A surface that mixes exposed hydrophobic side chains, backbone polar groups and charged residues poses a chemical problem: a binder must cover the greasy parts while compensating every polar group it takes away from water. This site, on the RTF1 homolog VIP5 of Arabidopsis thaliana, presented such a surface to an antibody Fv.

Target sequence: VPTFEDVKEVTIRRSKLAKWLMEPFFEELIVGCFVRVGIGRSKSGPIYRLCWVKNVDATDPDKTYKLENKTTHKYLNVVWGNETSAARWQMAMISDGHPLEEEYRQWIREVERTNGRMPTKQDISEKKEAIQRTNS

Starting Fv: VH: QVQLVQSGAEVKKPGSSVKVSCKASGGTFSNYAIHWVRQAPGQGLEWMGIIIPWFDDAYYNQRFKGRVTITADESTSTAYMELSSLRSEDTAVYYCARGGEVLDNFYYMDVWGQGTLVTVSS VL: DIVMTQTPLSLSVTPGQPASISCRSSQSLLYQWGKTYLHWYLQKPGQSPQLLIYEVSNRASGVPDRFSGSGSGTDFTLKISRVEAEDVGVYYCMQSIDWPYTFGQGTKLEIK

The predicted pose of the binder on its target:
């Protein structure tokens, strides 16, 4: 089971999604990573859920939105709990902050509750290396 | 085409509870957020809360602190709103409403139920 | 809670004439680069509310192009270029940047 630190190292922030948006390696890099999906804003601040990226959906070129200073029609299909529960999200709804340990615990509990699949530590190690190569 | 059909009107005494149902037909229930909004007679609209079944999470207007419970049953495609400790000022039409066509548009209300009148009187 | 203030609260319009409704929020509704969480609803007499405009200026499916929305930050406007009899009802603006979501007081539109 991956630890919070394992997941934290492969959680992609909105600014990185925007930076890599037009690169040919974009989808290959971010599939299998995590993102923090925004679901609302309370008086104590924004509320996020940690989700696992399944694929990129760019099939409708007419559905555009602003991501940072760019315009895109790319969306993330992400998993919460069981892989059959994937849902599509704009990257503009992704946090630019780092995950919290409580968000990781919520993700673990949902995967367990739904008998979902987790990345292995090897999956995460490979993704971490790919991210490091891209940043250098 | 998504439709939201709510349970029928209810007359309740102060201090009791009411549970209103909202059945969705069409579409995939887990891909929608469901909001609850009420409207007292002759008054405006008041947001009560939201459930996002995909996350199995509900969030509430703090004005109702502890009195509102919003739940969803994915197997029947039905959302519920329960309001407890009823007072006469809770007399209103209660609406359920679906968020936008896809989940990432949860923050506005695209399809509305027909409304359920709840009358609280002694 | 974010306060939404509509003006006017009542509007009487001759058919074929334009109408304009203002909505002001107590805080900016702009969040996360280019997304503004302001929406408009119409409640026709005896009916449930219906979505007219989402995210300031996008018409919902089936809404005629005589309806348009504009504005930014804290000040927003709904315009009807030529009012028709079917436009009668109460118009509400709503913010969804923060919980709780809040509505304006409503603007009742009547034909005169």
């Amino acid at each position: 089971v991956p630890t919070f630190e394992d997941v934290k190292e492969v959680t992609i922030r909105r600014s990185k999604l925007a930076k890599w948006l037009m690169e040919p390696f974009f989808e290959e890099l971010i599939v299998g990573c995590f993102v923090r999906v925004g679901i609302g804003r309370s008086k104590s601040g924004p509320i996020y859920r940690l989700c696992w990226v399944k694929n990129v959906d760019a099939t409708d070129p007419d559905k555009t939105y602003k991501l940072e200073n760019k315009t895109t029609h790319k969306y993330l299909n992400v998993v919460w709990g069981n892989e059959t529960s994937a849902a599509r999200w704009q990257m503009a709804m992704i946090s630019d902050g780092h995950p919290l340990e409580e968000e990781y615990r919520q993700w673990i509990r949902e995967v367990e509750r739904t008998n979902g699949r987790m990345p292995t530590k090897q999956d995460i190690s490979e993704k971490k290396e790919a991210i490091q190569r891209t940043n250098s | 085409q998504v439709q939201l059909v709510q349970s029928g009107a209810e007359v309740k005494k102060p201090g009791s509870s009411v549970k209103v149902s909202c059945k969705a037909s069409g579409g995939t229930f887990s891909n929608y957020a469901i909001h609850w909004v009420r409207q007292a007679p002759g008054q405006g609209l008041e947001w009560m809360g939201i459930i996002i079944p995909w996350f199995d999470d509900a969030y509430y207007n703090q004005r109702f602190k502890g009195r509102v419970t919003i739940t969803a049953d994915e197997s029947t495609s039905t959302a519920y709103m329960e309001l407890s400790s009823l007072r006469s000022e809770d007399t209103a039409v209660y609406y359920c409403a679906r968020g936008g066509e896809v989940l990432d548009n949860f923050y506005y209300m695209d399809v509305w139920g027909q409304g359920t009148l709840v009358t609280v009187s002694s | 809670d974010i306060v939404m203030t509509q003006t006017p609260l009542s509007l009487s319009v001759t058919p074929g004439q334009p109408a304009s409704i203002s909505c002001r929020s107590s805080q900016s509704l702009l969040y996360q680069w280019g997304k503004t969480y302001l929406h408009w609803y119409l409640q026709k007499p005896g009916q449930s509310p219906q979505l007219l405009i989402y995210e300031v200026s996008n018409r919902a499916s089936g809404v005629p192009d005589r309806f348009s929305g504009s504005g930014s930050g804290t000040d927003f406007t709904l315009k009807i270029s030529r009012v028709e009899a079917e436009d009668v009802g109460v118009y509400y603006c709503m913010q969804s940047i923060d919980w709780p979501y809040t509505f304006g007081q409503g603007t009742k539109l009547e034909i005169k």

All structures were computed, and each mutation's effect on binding was judged by a model rather than measured. Antibody residues are marked heavy or light and numbered sequentially along each chain; unmarked residues belong to the target. Each step was compared with the template, the best design up to that point.

Step 1, heavy Trp54Met in CDR-H2, probably ranked lower and was not kept. The tryptophan had lain against Cys51, Val78 to Trp80, Ser85 to Ala87 and Trp89, donating a hydrogen bond to the Ser85 backbone. Methionine retained much of the packing but lost that bond, suggesting that this pocket preferred a ring bearing a donor.

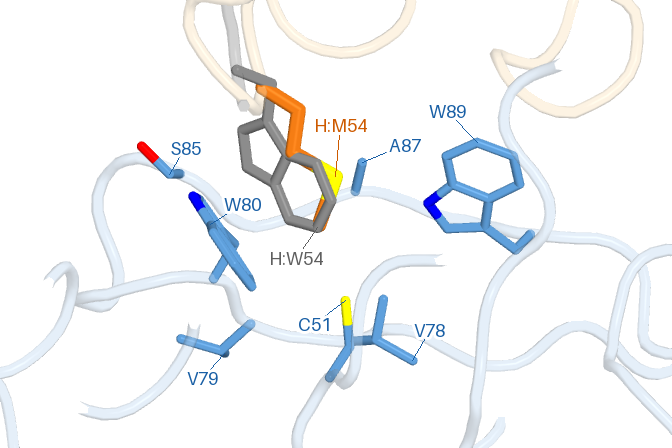
Heavy Trp54Met, with the old side chain gray, the new one orange, and target residues including Trp80, Ser85 and Trp89 blue. The close-ups each come from a single predicted structure, whose polar contacts are dashed; the text counts only contacts that most of the models share.

In step 2, light Lys35Trp made the predicted affinity much lower. This CDR-L1 lysine had hydrogen-bonded to Gln90 and touched Met93, whereas tryptophan rested on Tyr65 and Ala92. A salt bridge from light Asp1 to Lys43 also disappeared, so the bulky ring may have disturbed more than its immediate surroundings.

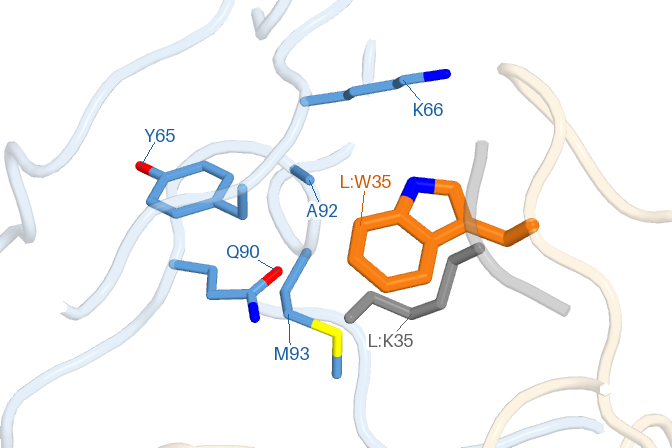
Light Lys35Trp with Tyr65, Gln90, Ala92 and Met93.

Step 3 combined heavy Asp104Leu + light Trp99Asn and ranked far lower. In CDR-H3, the aspartate had touched Trp89 and bonded to the Gln90 backbone. In CDR-L3, the tryptophan had covered Ile39 to Ser42 and Ile47. The model could not place the variant reliably, and the two effects could not be separated.

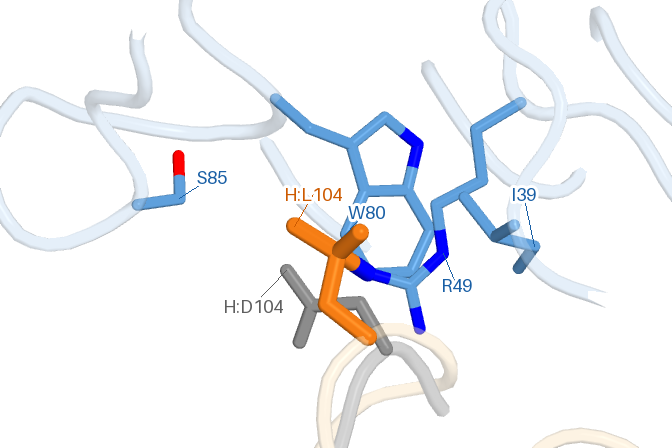
Heavy Asp104Leu, with the old binder laid onto the new pose, shown with Ile39, Arg49, Trp80 and Ser85.

Heavy Trp54Tyr + light Trp99Tyr, step 4, was predicted to be helpful and became the template. Heavy Tyr54 packed less widely than tryptophan but hydrogen-bonded to the backbones of Val78 and Trp80 as well as Ser85. Light Tyr99 kept the backbone-to-backbone bond with Arg41 and added a bond to the Ile39 backbone. A tyrosine hydroxyl can both donate and accept, which plausibly suited these exposed peptide groups, although neither mutation was tested alone.

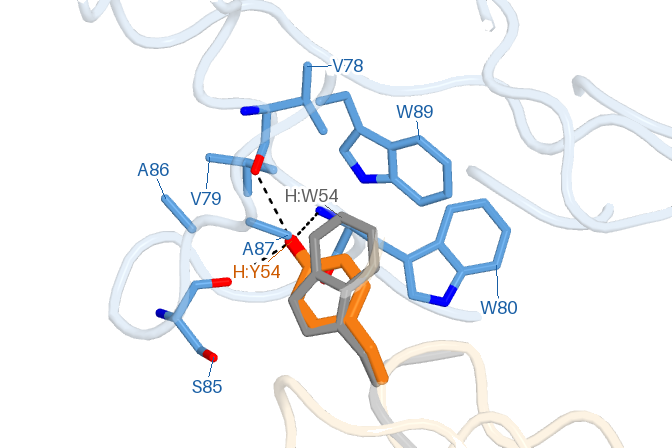
Heavy Trp54Tyr with Val78, Trp80, Ser85 and Ala87.

Step 5, heavy Val102Tyr + light Gln32Met, ranked about the same, and the template stayed. Tyrosine leaned on Arg88 as valine had. Methionine made firmer contact with Arg14 and Met93, which glutamine had only grazed, but light Lys35 lost its contact with Met93. The added nonpolar surface apparently brought no net benefit.

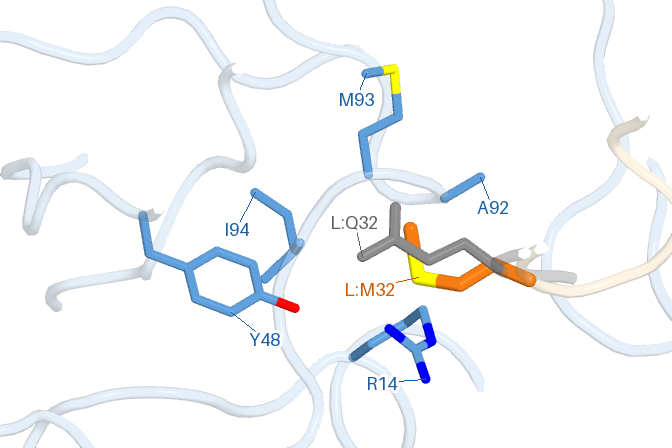
Light Gln32Met with Arg14, Tyr48, Ala92 and Met93.

With light Asp98Asn in step 6, the Fv was much less likely to bind, by the model. The aspartate had formed a salt bridge with Arg41, which the similarly shaped but neutral asparagine cannot make. No dependable pose emerged, however, so the contacts could not establish the lost charge as the cause.

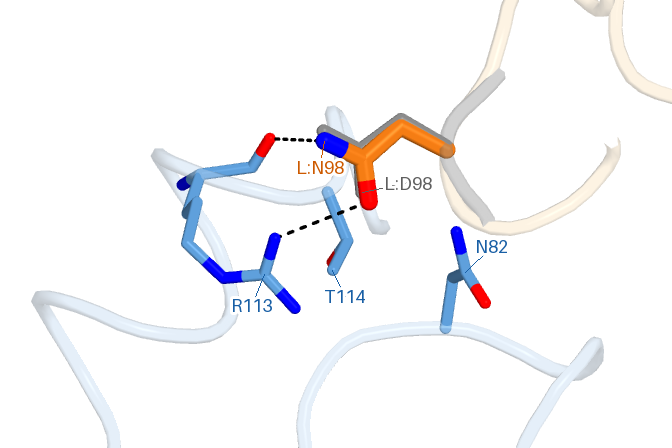
Light Asp98Asn, with the old binder superimposed on the new pose, shown with Asn82, Arg113 and Thr114.

Step 7 paired heavy Asp104Ile + light Gln32Arg, and predicted affinity was far lower. Isoleucine removed the carboxylate that had bonded to the Gln90 backbone, while arginine put a positive charge where glutamine had brushed Arg14. Either could have been costly, but the modelled complex was too uncertain to tell.

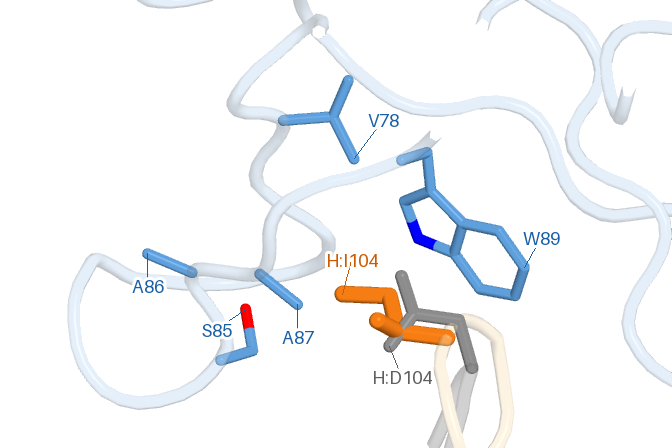
Heavy Asp104Ile, with the old binder overlaid on the new pose, shown with Val78, Ser85, Ala87 and Trp89.

Heavy Leu103Val + light Tyr37Ser ranked lower in step 8. The leucine had rested on Trp89; the shorter valine instead met Tyr75 and Arg88, and its backbone bonded to Gln90. Serine gave up the tyrosine's faint contact with Met93. Heavy Asp104 also left Trp89 while other residues gained contacts, and this reshuffling offered no single explanation.

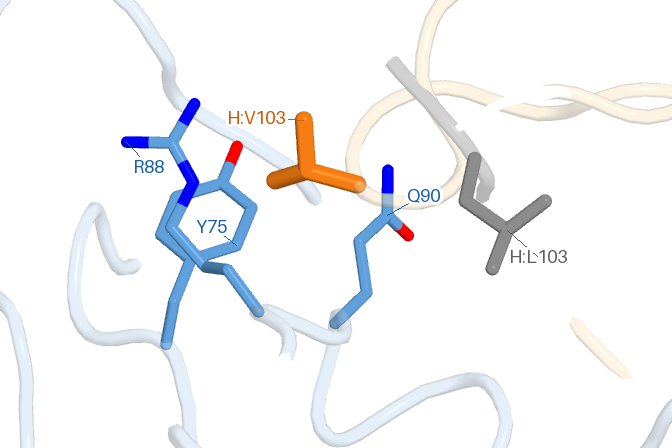
Heavy Leu103Val, with the old binder laid onto the new pose, shown with Tyr75, Arg88 and Gln90.

Step 9, heavy Asp57Thr + light Gln32Glu, ranked slightly higher and was carried forward. Threonine replaced a salt bridge to Arg49 with a hydrogen bond. Glutamate made only glancing contact with Arg14, though opposite charges can attract without close packing. That attraction may have contributed, but the gain belonged to the pair.

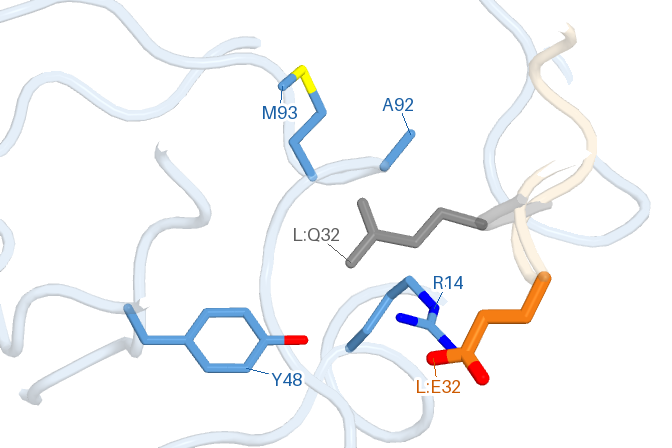
Light Gln32Glu with Arg14, Tyr48, Ala92 and Met93.

In step 10, heavy Phe55Ile + heavy Phe106His was predicted to be very harmful. Both phenylalanines had pressed against Ile39 and Trp89, with heavy Phe55 also reaching Arg49, Cys51 and Trp80, and heavy Phe106 reaching Gly40 and Met93. A smaller side chain and a more polar one may have covered this patch poorly, although there was no trustworthy pose to confirm it.

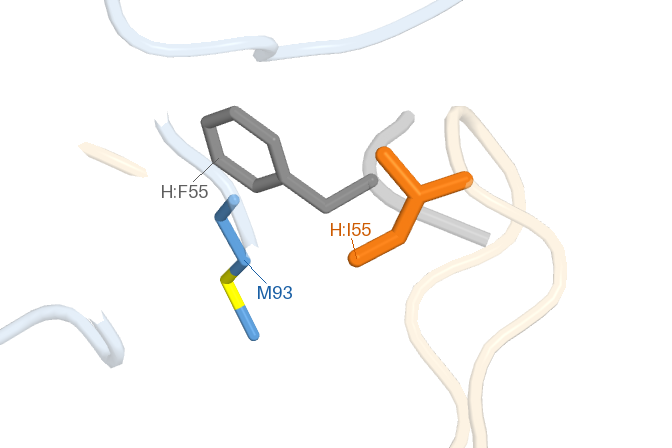
Heavy Phe55Ile, with the old binder superimposed on the new pose, shown with Met93.

Step 11 made heavy Asp104Ile alone, and the variant ranked far lower. Isoleucine found packing against Tyr75, Trp89 and Gln90, but the aspartate's hydrogen bond to the Gln90 backbone was gone, as was the bond from light Lys35 to Gln90. The likely lesson was that extra hydrophobic contact could not pay for polar groups left without partners.

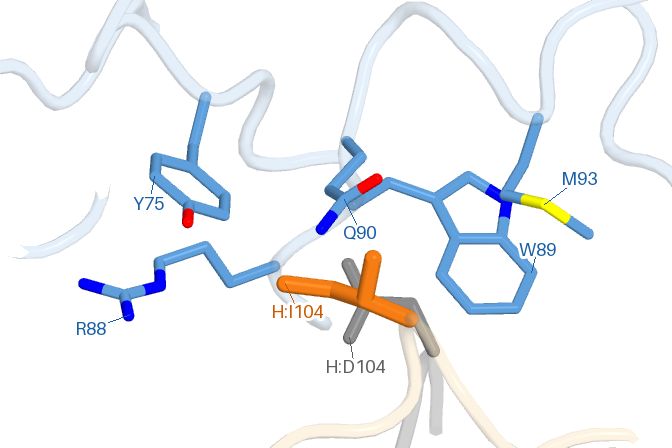
Heavy Asp104Ile with Tyr75, Trp89 and Gln90.

Heavy Val102Glu, step 12, gave slightly higher predicted affinity and entered the template. Valine had merely touched Arg88, whereas glutamate formed salt bridges with both Arg88 and Lys63. Charge complementarity probably explained the gain, which may have stayed small because charged groups must shed water to pair.

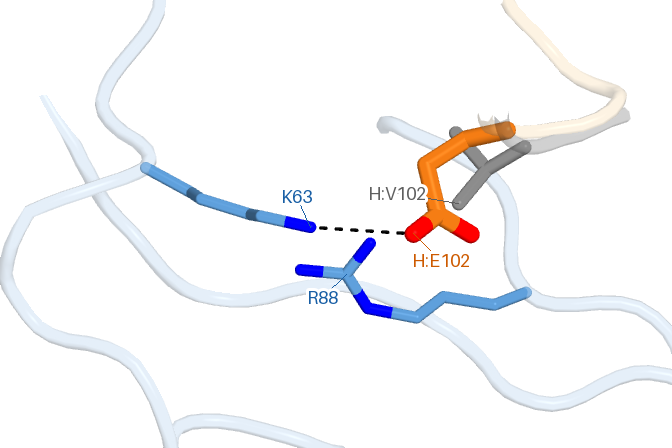
Heavy Val102Glu with Lys63 and Arg88.

In step 13, heavy Phe106Leu + light Trp33Leu left the Fv far less likely to bind, by the model. Heavy Leu106 held on to Ile39 but lost Gly40, Trp89 and Met93, while light Leu33 kept the tryptophan's partners, Arg14 and Glu68. Heavy Tyr54 also lost Ser85, and heavy Phe55 lost Trp89. These losses suggested loosened heavy-chain packing, without ruling out a cost from the light-chain mutation.

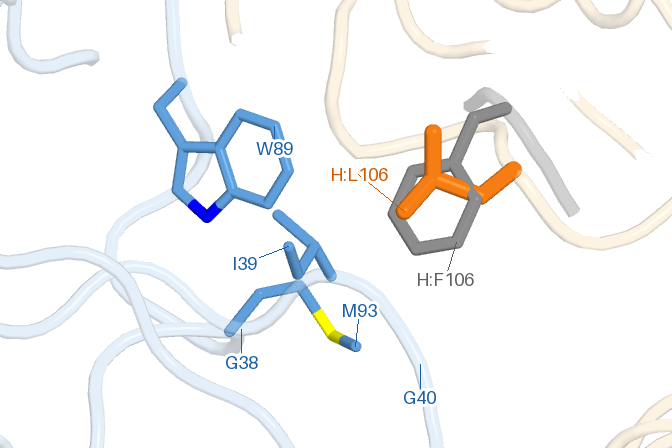
Heavy Phe106Leu with Ile39, Gly40, Trp89 and Met93.

Step 14, heavy Phe106Ser + light Asp98Trp, was predicted to be harmless but no better, and was not kept. Serine made no lasting contact with the patch that phenylalanine had covered. Tryptophan exchanged the Arg41 salt bridge for packing on Arg41, Ser42, Gly45 and Pro46, and light Trp33 gained Lys66 and Leu67. New light-chain contacts may have offset the heavy-chain losses, so neither original residue appeared indispensable in every context.

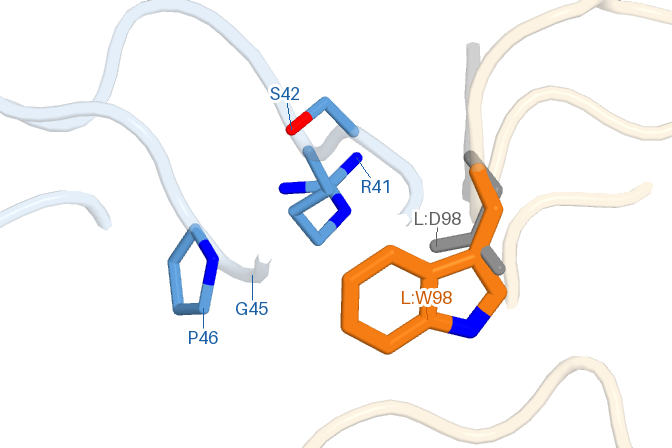
Light Asp98Trp with Arg41, Ser42, Gly45 and Pro46.

The best design overall was the template from step 12, carrying heavy Trp54Tyr + heavy Asp57Thr + heavy Val102Glu + light Gln32Glu + light Trp99Tyr. It ranked far higher than the start, and its interface was predicted with confidence.

Final Fv: VH: QVQLVQSGAEVKKPGSSVKVSCKASGGTFSNYAIHWVRQAPGQGLEWMGIIIPYFDTAYYNQRFKGRVTITADESTSTAYMELSSLRSEDTAVYYCARGGEELDNFYYMDVWGQGTLVTVSS VL: DIVMTQTPLSLSVTPGQPASISCRSSQSLLYEWGKTYLHWYLQKPGQSPQLLIYEVSNRASGVPDRFSGSGSGTDFTLKISRVEAEDVGVYYCMQSIDYPYTFGQGTKLEIK

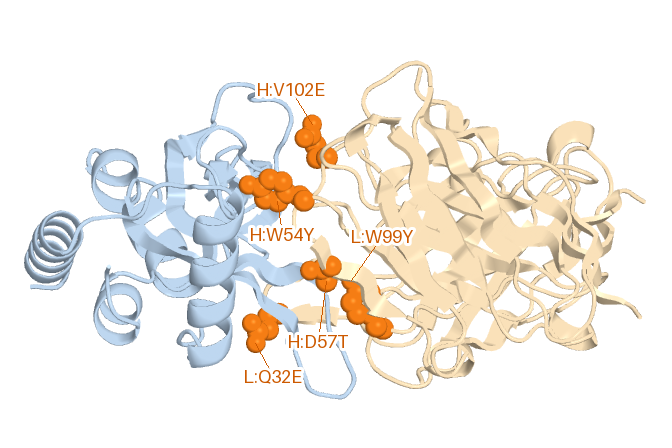
The whole final complex, with the target pale blue, the binder pale orange, and side chains that differ from the start as orange spheres.

Taken together, the predictions favored a hydrophobic center, with heavy Phe55 and heavy Phe106 over Ile39 and Trp89, and heavy Leu103 also on Trp89. Around it they favored side chains that bonded to the target backbone: heavy Tyr54 at Val78, Trp80 and Ser85, light Tyr99 at Ile39, and heavy Asp104 at Gln90. Light Lys35 and heavy Thr57 supplied polar partners for Gln90 and Arg49. Acidic residues matched the surrounding positive charges, with heavy Glu102 bridging Lys63 and Arg88, light Asp98 pairing with Arg41, and light Glu32 pairing with Arg14 in the final model.

The predictions argued against a hydrophobic replacement for heavy Asp104, a bulky ring in place of light Lys35, asparagine in place of light Asp98, and probably methionine at heavy position 54. They also cautioned, from paired mutations only, against shrinking the central hydrophobic side chains without adding compensating contact elsewhere.